The target is a LytR family transcriptional regulator from the Terrabacteria group, possibly a single domain of it.

Target sequence: MRDLAAALFYDPQVKSEGASVEVRSAGARNGVAQSVADRLTERAFVVSNVTDGATGRSAVLVRNGSKRYTANALALQLGGLPVDTLPSGELSSADIVVRVGSDFRGLATDLAR

Starting binder sequence: SPPKEPLSPAEERIKATALRFLRWLLEQALANPDPRERARRIARTQRFYRKALEMLRGREIGAEVLRLFRAFEALAAQ

Here is the predicted structure of the unmutated complex.
Amino acid sequence: MRDLAAALFYDPQVKSEGASVEVRSAGARNGVAQSVADRLTERAFVVSNVTDGATGRSAVLVRNGSKRYTANALALQLGGLPVDTLPSGELSSADIVVRVGSDFRGLATDLAR
Amino acid sequence: SPPKEPLSPAEERIKATALRFLRWLLEQALANPDPRERARRIARTQRFYRKALEMLRGREIGAEVLRLFRAFEALAAQ
Repeated sequence: MRDLAAALFYDPQVKSEGASVEVRSAGARNGVAQSVADRLTERAFVVSNVTDGATGRSAVLVRNGSKRYTANALALQLGGLPVDTLPSGELSSADIVVRVGSDFRGLATDLAR
Repeated sequence: SPPKEPLSPAEERIKATALRFLRWLLEQALANPDPRERARRIARTQRFYRKALEMLRGREIGAEVLRLFRAFEALAAQ
């Protein structure tokens, strides 16, 4: 049986966009960023890298509008994160950066009971 | 019957995020004058709505989500 989160997240539009995702630890506890990456990979997102970066609040950063459906889907699955534009000077090769800070509360499926 | 239990702060954030996503999808549909592309975007929004409703079934999130979805359906019928 598929859980409700799986039904929500196996979406043809996410697959069509084919966005690469970097998960960046930005002050989260050890192991949290990797756990997020593993959970997103289980849900068919393409996680291309897990990195450490400057401390900051959790967010989904998207480079351009062609991947914005995937960015919104990620924001929802990650417990309700803001979606912002990835700055042009950002040194990531990914289409989307998931920034995981110390304010990260968990995945929506964990938090919604 | 709708649930009487209030949403937790985390559930409120999830609801707000789902509503923001749904509004963005509506904007994408309305911005495109091509009937075929508009129809595809409406179908995408319907899929999201059904998935979101399944995820949050039995919670107090439904009224706002339903109002936005019905507005979307009304525009799509144009």

All structures and binding outcomes here come from computation, and none is measured.

The first design changes the binder's arginine 13 to serine, arginine 44 to valine and arginine 59 to tryptophan. It scores far below the starting binder, which remains the baseline, and finds no reliable pose. Serine removes a positive charge near target Arg105, and the other two arginines make little or no contact, so the contacts do not explain the loss.

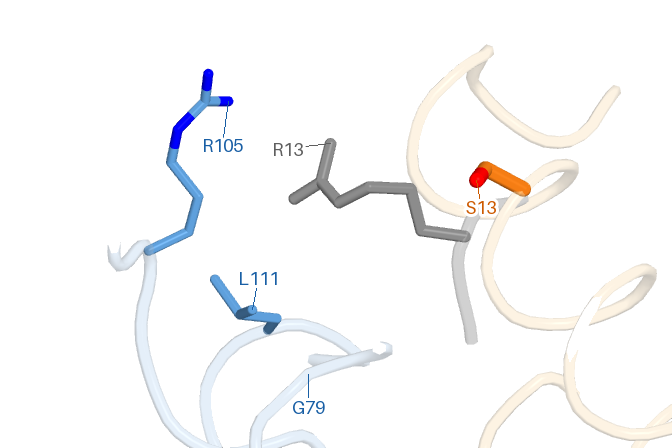
Arginine 13 to serine, overlaid on the baseline pose near target Gly79, Arg105 and Leu111, with the old side chain gray, the new orange and target residues blue. These views use one predicted model apiece and draw its polar contacts as dashes; the text goes by what most predictions agree on, which may be fewer bonds.

Threonine 17 to isoleucine, arginine 44 to glutamate and glutamate 54 to lysine are together expected to hurt greatly, leaving the pose uncertain. In the baseline's first helix, Thr17 rests against target Ala75, Leu76 and Gly80, where a larger side chain may not fit.

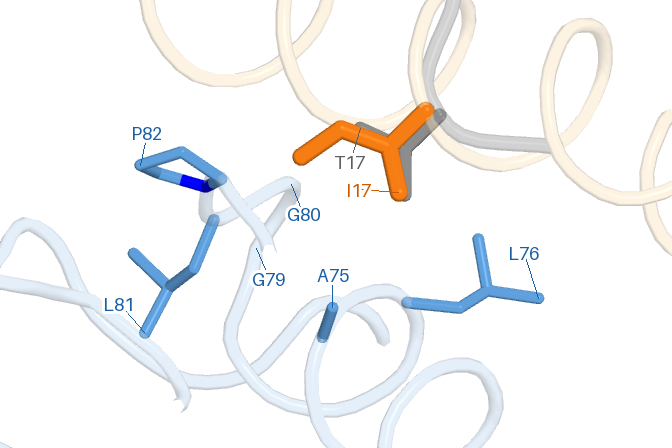
Threonine 17 to isoleucine, overlaid on the baseline pose near target Ala75, Leu76 and Gly80.

With alanine 10 to asparagine, phenylalanine 48 to lysine and methionine 55 to phenylalanine, the modelled interaction gets stronger. On the second helix, Phe48 only grazes the target, whereas lysine forms a salt bridge with target Asp11 and a hydrogen bond to target Tyr69. These plausibly drive the gain, since position 10 keeps its contact with target Leu111 and position 55 loses its hold on target Leu4. All three substitutions enter the baseline.

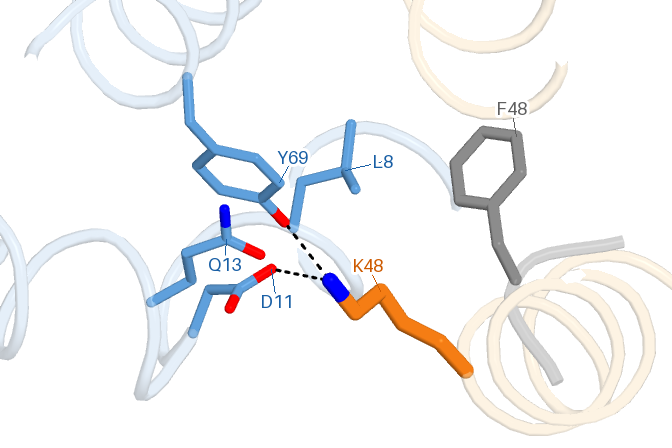
Phenylalanine 48 to lysine near target Asp11 and Tyr69, with the old binder overlaid on the new pose.

A design pairing isoleucine 14 to leucine with phenylalanine 21 to alanine is predicted to bind far more weakly, with no dependable pose. Baseline Ile14 touches target Met1, Gly79 and Ala108, while Phe21 covers target Tyr69, Asn72 and Ala73. Removing the ring probably sacrifices considerable packing.

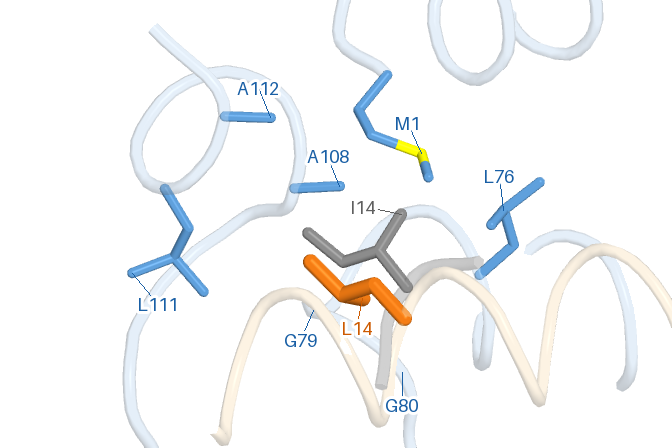
Isoleucine 14 to leucine, overlaid on the baseline pose near target Met1, Gly79 and Ala108.

Isoleucine 14 to valine, phenylalanine 21 to lysine and leucine 56 to arginine score far below the baseline and yield no settled pose. Valine shortens one packing side chain, and lysine replaces another with a charge that would be costly to bury. Leu56 only brushes target Met1.

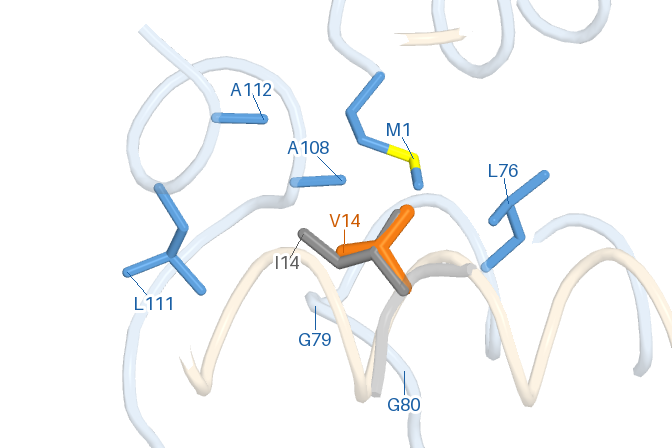
Isoleucine 14 to valine, overlaid on the baseline pose near target Met1, Gly79 and Ala108.

Changing lysine 15 to glutamate, alanine 18 to isoleucine and alanine 52 to serine is expected to reduce affinity sharply. The complex cannot be placed reliably. Of the original residues, Ala18 has the firmest contact, against target Leu76, and a branched replacement could crowd it.

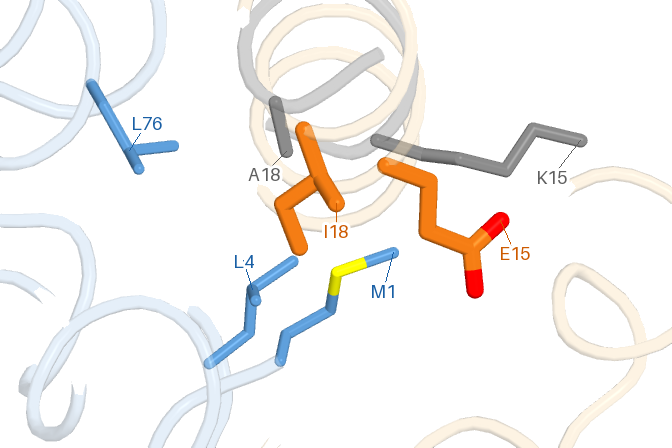
Alanine 18 to isoleucine and lysine 15 to glutamate, overlaid on the baseline pose near target Met1, Leu4 and Leu76.

The design with phenylalanine 21 to leucine and tyrosine 49 to tryptophan scores far lower and has no trustworthy pose. Leucine is hydrophobic but lacks the flat face that Phe21 offers the patch around target Tyr69. Tyr49 makes no lasting target contact, though it could matter to the binder's fold.

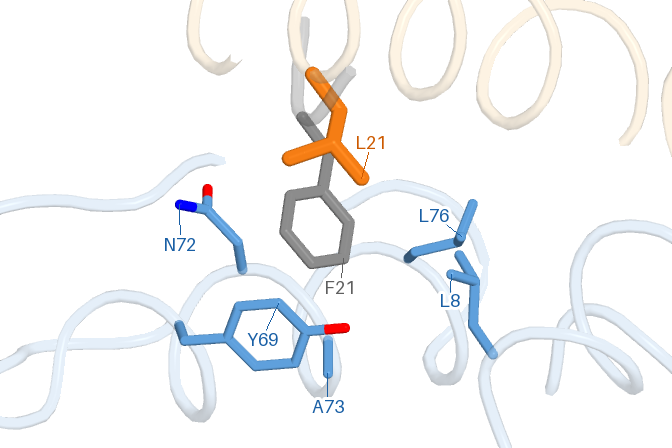
Phenylalanine 21 to leucine, overlaid on the baseline pose near target Tyr69, Asn72 and Ala73.

When glutamate 11 to glutamine, phenylalanine 21 to tryptophan and isoleucine 61 to leucine are combined, the modelled interaction gets much weaker and the pose is uncertain. Glu11 lies against target Ala112, and Ile61 has no steady contact. Smaller, charged and larger replacements of Phe21 all accompany steep losses, suggesting a shape-specific fit, although none is tested alone.

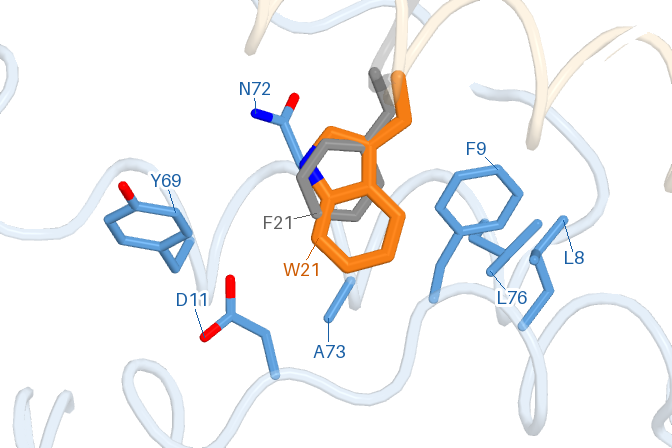
Phenylalanine 21 to tryptophan near target Phe9, Tyr69, Asn72 and Ala73.

Alanine 18 to isoleucine, now with isoleucine 61 to asparagine, is expected to hurt badly, and no clear pose emerges. A second loss with Ile18 supports crowding at target Leu76, though a polar residue at loop position 61 might also unsettle the binder.

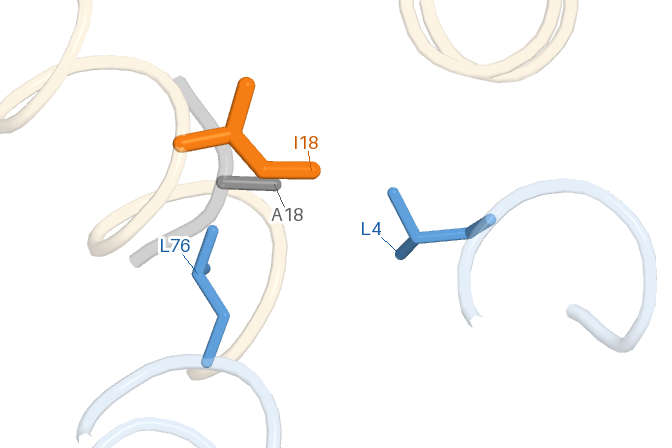
Alanine 18 to isoleucine near target Leu4 and Leu76.

Substituting isoleucine 14 to tryptophan and tyrosine 49 to glutamate gives a design predicted to bind much more weakly. Trp14 reaches target Leu8, Leu76, Gly79 and Leu111 and hydrogen-bonds to the Leu76 backbone, while Glu49 stays out of steady contact. However, the binder shifts and its Phe21 loses target Ala73, so the new contacts may come at the expense of overall fit.

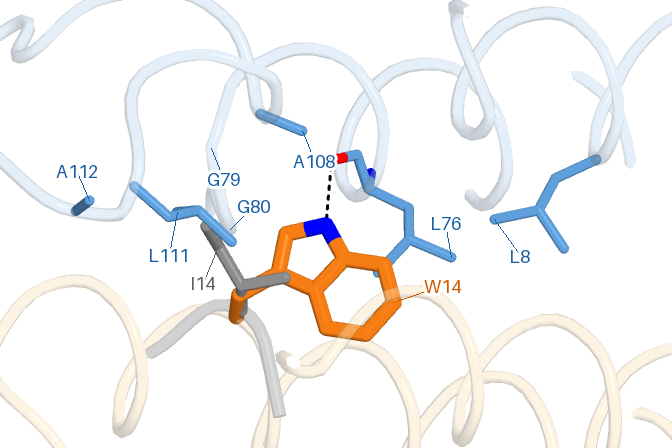
Isoleucine 14 to tryptophan near target Leu8, Leu76, Gly79 and Leu111.

Asparagine 10 to arginine, threonine 17 to asparagine and lysine 48 to arginine score far below the baseline, without a reliable pose. Each alters a contact. Asn17 may be too large for the surface at target Gly80, and Arg48 keeps the charge but may not reproduce lysine's geometry at target Asp11.

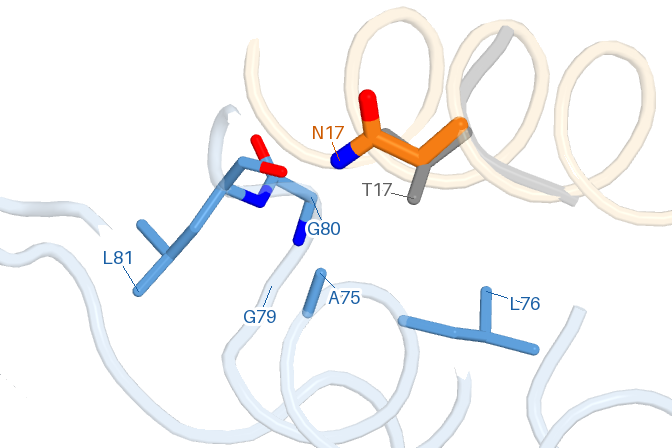
Threonine 17 to asparagine, overlaid on the baseline pose near target Ala75, Leu76 and Gly80.

With leucine 7 to phenylalanine and tyrosine 49 to lysine, predicted affinity falls steeply and the pose is unresolved. Loop residue Leu7 only skims target Met1, so contacts offer little explanation. Every design replacing Tyr49 fares poorly, hinting at a structural role.

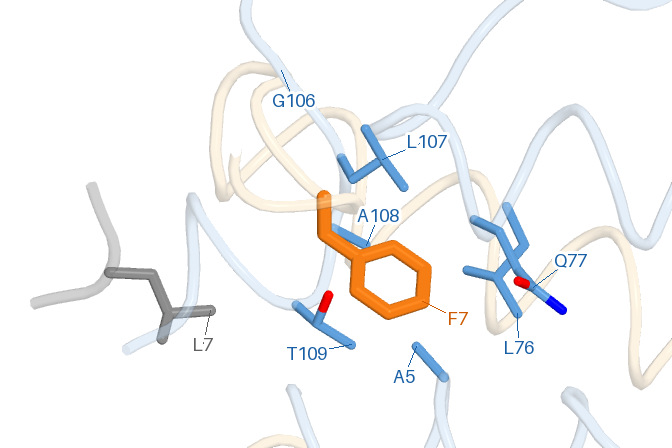
Leucine 7 to phenylalanine, overlaid on the baseline pose near target Leu76, Gln77 and Ala108.

A design carrying leucine 7 to glutamine, lysine 48 to asparagine and leucine 56 to aspartate scores below the baseline. Short, neutral Asn48 loses the bonds to target Asp11 and Tyr69, and Gln7 makes no steady contact. Asp56 now touches target Leu4 and binder Arg13 hydrogen-bonds to the backbone of target Gly79, apparently without compensating.

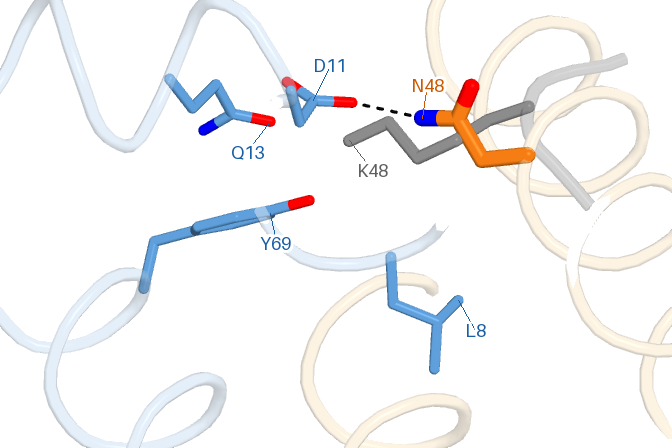
Lysine 48 to asparagine near target Asp11 and Tyr69.

Asparagine 10 to alanine, leucine 25 to glutamate and phenylalanine 55 to methionine are expected to reduce affinity greatly. Glu25 still meets target Tyr69 but brings negative charge close to target Asp11. Ala10 loosens on target Leu111 and binder Phe21 loses target Ala73, while Met55 gains target Asp3, Leu4 and Ala7. Since the other substitutions restore starting residues, repulsion at Glu25 is the likeliest cause.

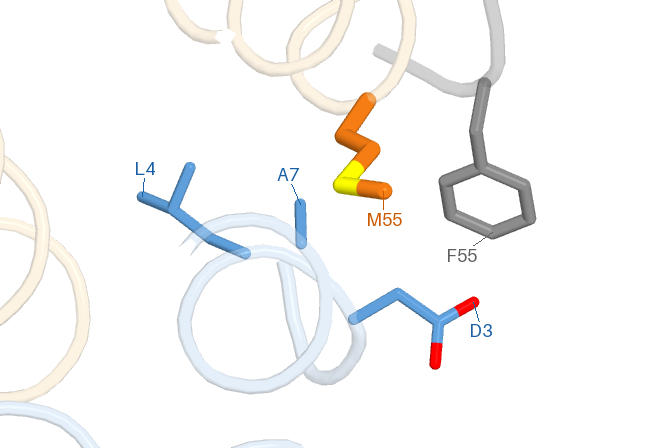
Phenylalanine 55 to methionine near target Asp3, Leu4 and Ala7.

The modelled interaction for asparagine 10 to tyrosine with arginine 20 to tyrosine is far weaker, with no convincing pose. Tyrosine may be unable to replace Arg20's hydrogen bond to the backbone of target Leu81, or may be too bulky at position 10, beside target Leu111.

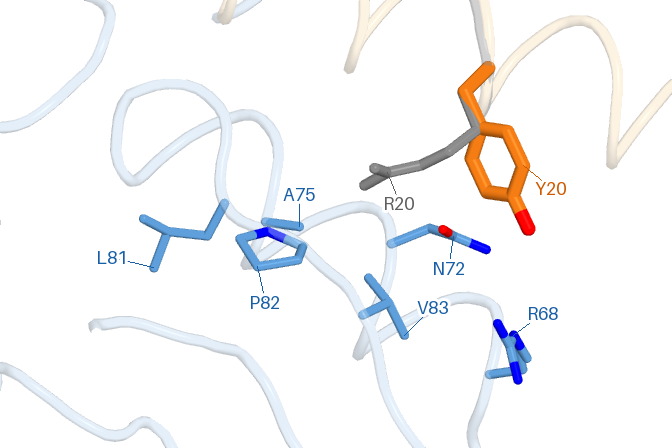
Arginine 20 to tyrosine, overlaid on the baseline pose near target Asn72, Ala75 and Leu81.

Leucine 25 to methionine, alanine 52 to leucine and phenylalanine 55 to methionine are together expected to help. Met25 keeps an uncharged contact with target Tyr69, Leu52 packs against target Leu4 where alanine hardly reaches, and Met55 engages target Asp3 and Leu4. Elsewhere, binder Arg13 packs against target Arg105, and binder Arg44 gains a salt bridge to target Asp11 and a hydrogen bond to target Gln13. Fuller hydrophobic cover of Leu4 probably contributes, and this design becomes the baseline.

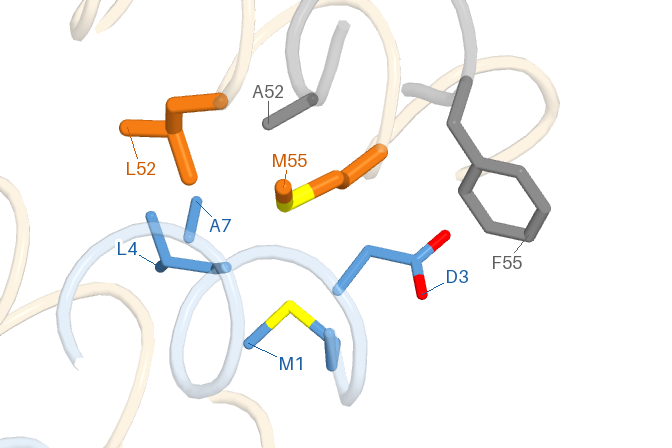
Phenylalanine 55 to methionine and alanine 52 to leucine near target Asp3 and Leu4, with the old binder overlaid on the new pose.

The design with lysine 15 to tyrosine and threonine 17 to serine is predicted to bind more tightly, and both substitutions are kept. Tyrosine lies against target Met1 and Leu4, whereas lysine only grazes Met1. Ser17 gives up target Ala75 but retains Leu76 and Gly80, consistent with a preference for small residues there. Binder Met55 gains target Leu8, while binder Arg20 and Arg44 lose their hydrogen bonds to target Leu81 and Gln13.

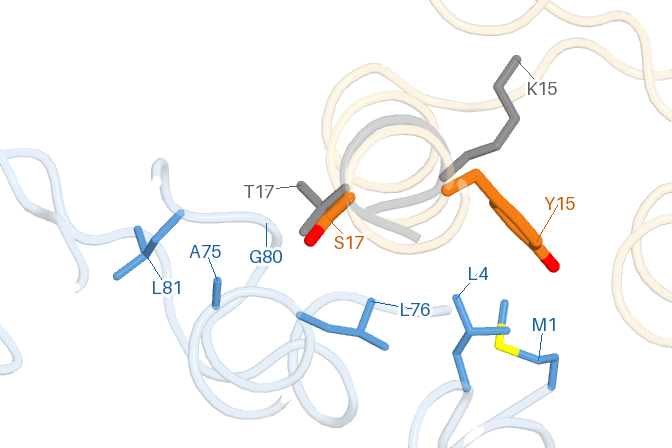
Threonine 17 to serine and lysine 15 to tyrosine near target Met1, Leu4, Leu76 and Gly80.

This design is the best overall, scoring far above the start with a confidently predicted interface. It differs from the start at Asn10, Tyr15, Ser17, Met25, Lys48 and Leu52.

Final binder sequence: SPPKEPLSPNEERIYASALRFLRWMLEQALANPDPRERARRIARTQRKYRKLLEMLRGREIGAEVLRLFRAFEALAAQ

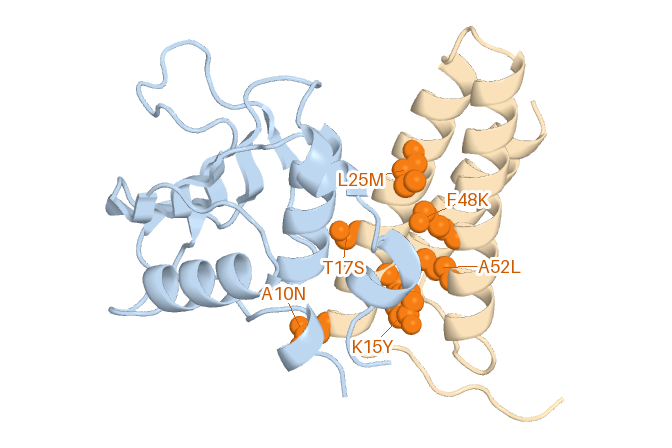
The final complex, with the target pale blue, the binder pale orange and side chains differing from the start as orange spheres.

The predictions favor a largely hydrophobic two-helix face, though no substitution is tested alone. On the binder's first helix, they favor Phe21 against target Phe9, Tyr69, Asn72 and Ala73, with Trp24 and an uncharged residue such as Met25 also covering Tyr69. Ile14 suits target Gly79 and Ala108, small residues suit positions 17 and 18, and Tyr15 covers target Met1 and Leu4. On the second helix, they favor Lys48 paired with target Asp11, and Leu52 and Met55 over the patch formed by target Leu4, Ala7 and Leu8. They argue against replacing Phe21, adding bulk at binder positions 10, 14, 17 or 18, placing negative charge near target Asp11 and, more tentatively, changing binder Tyr49.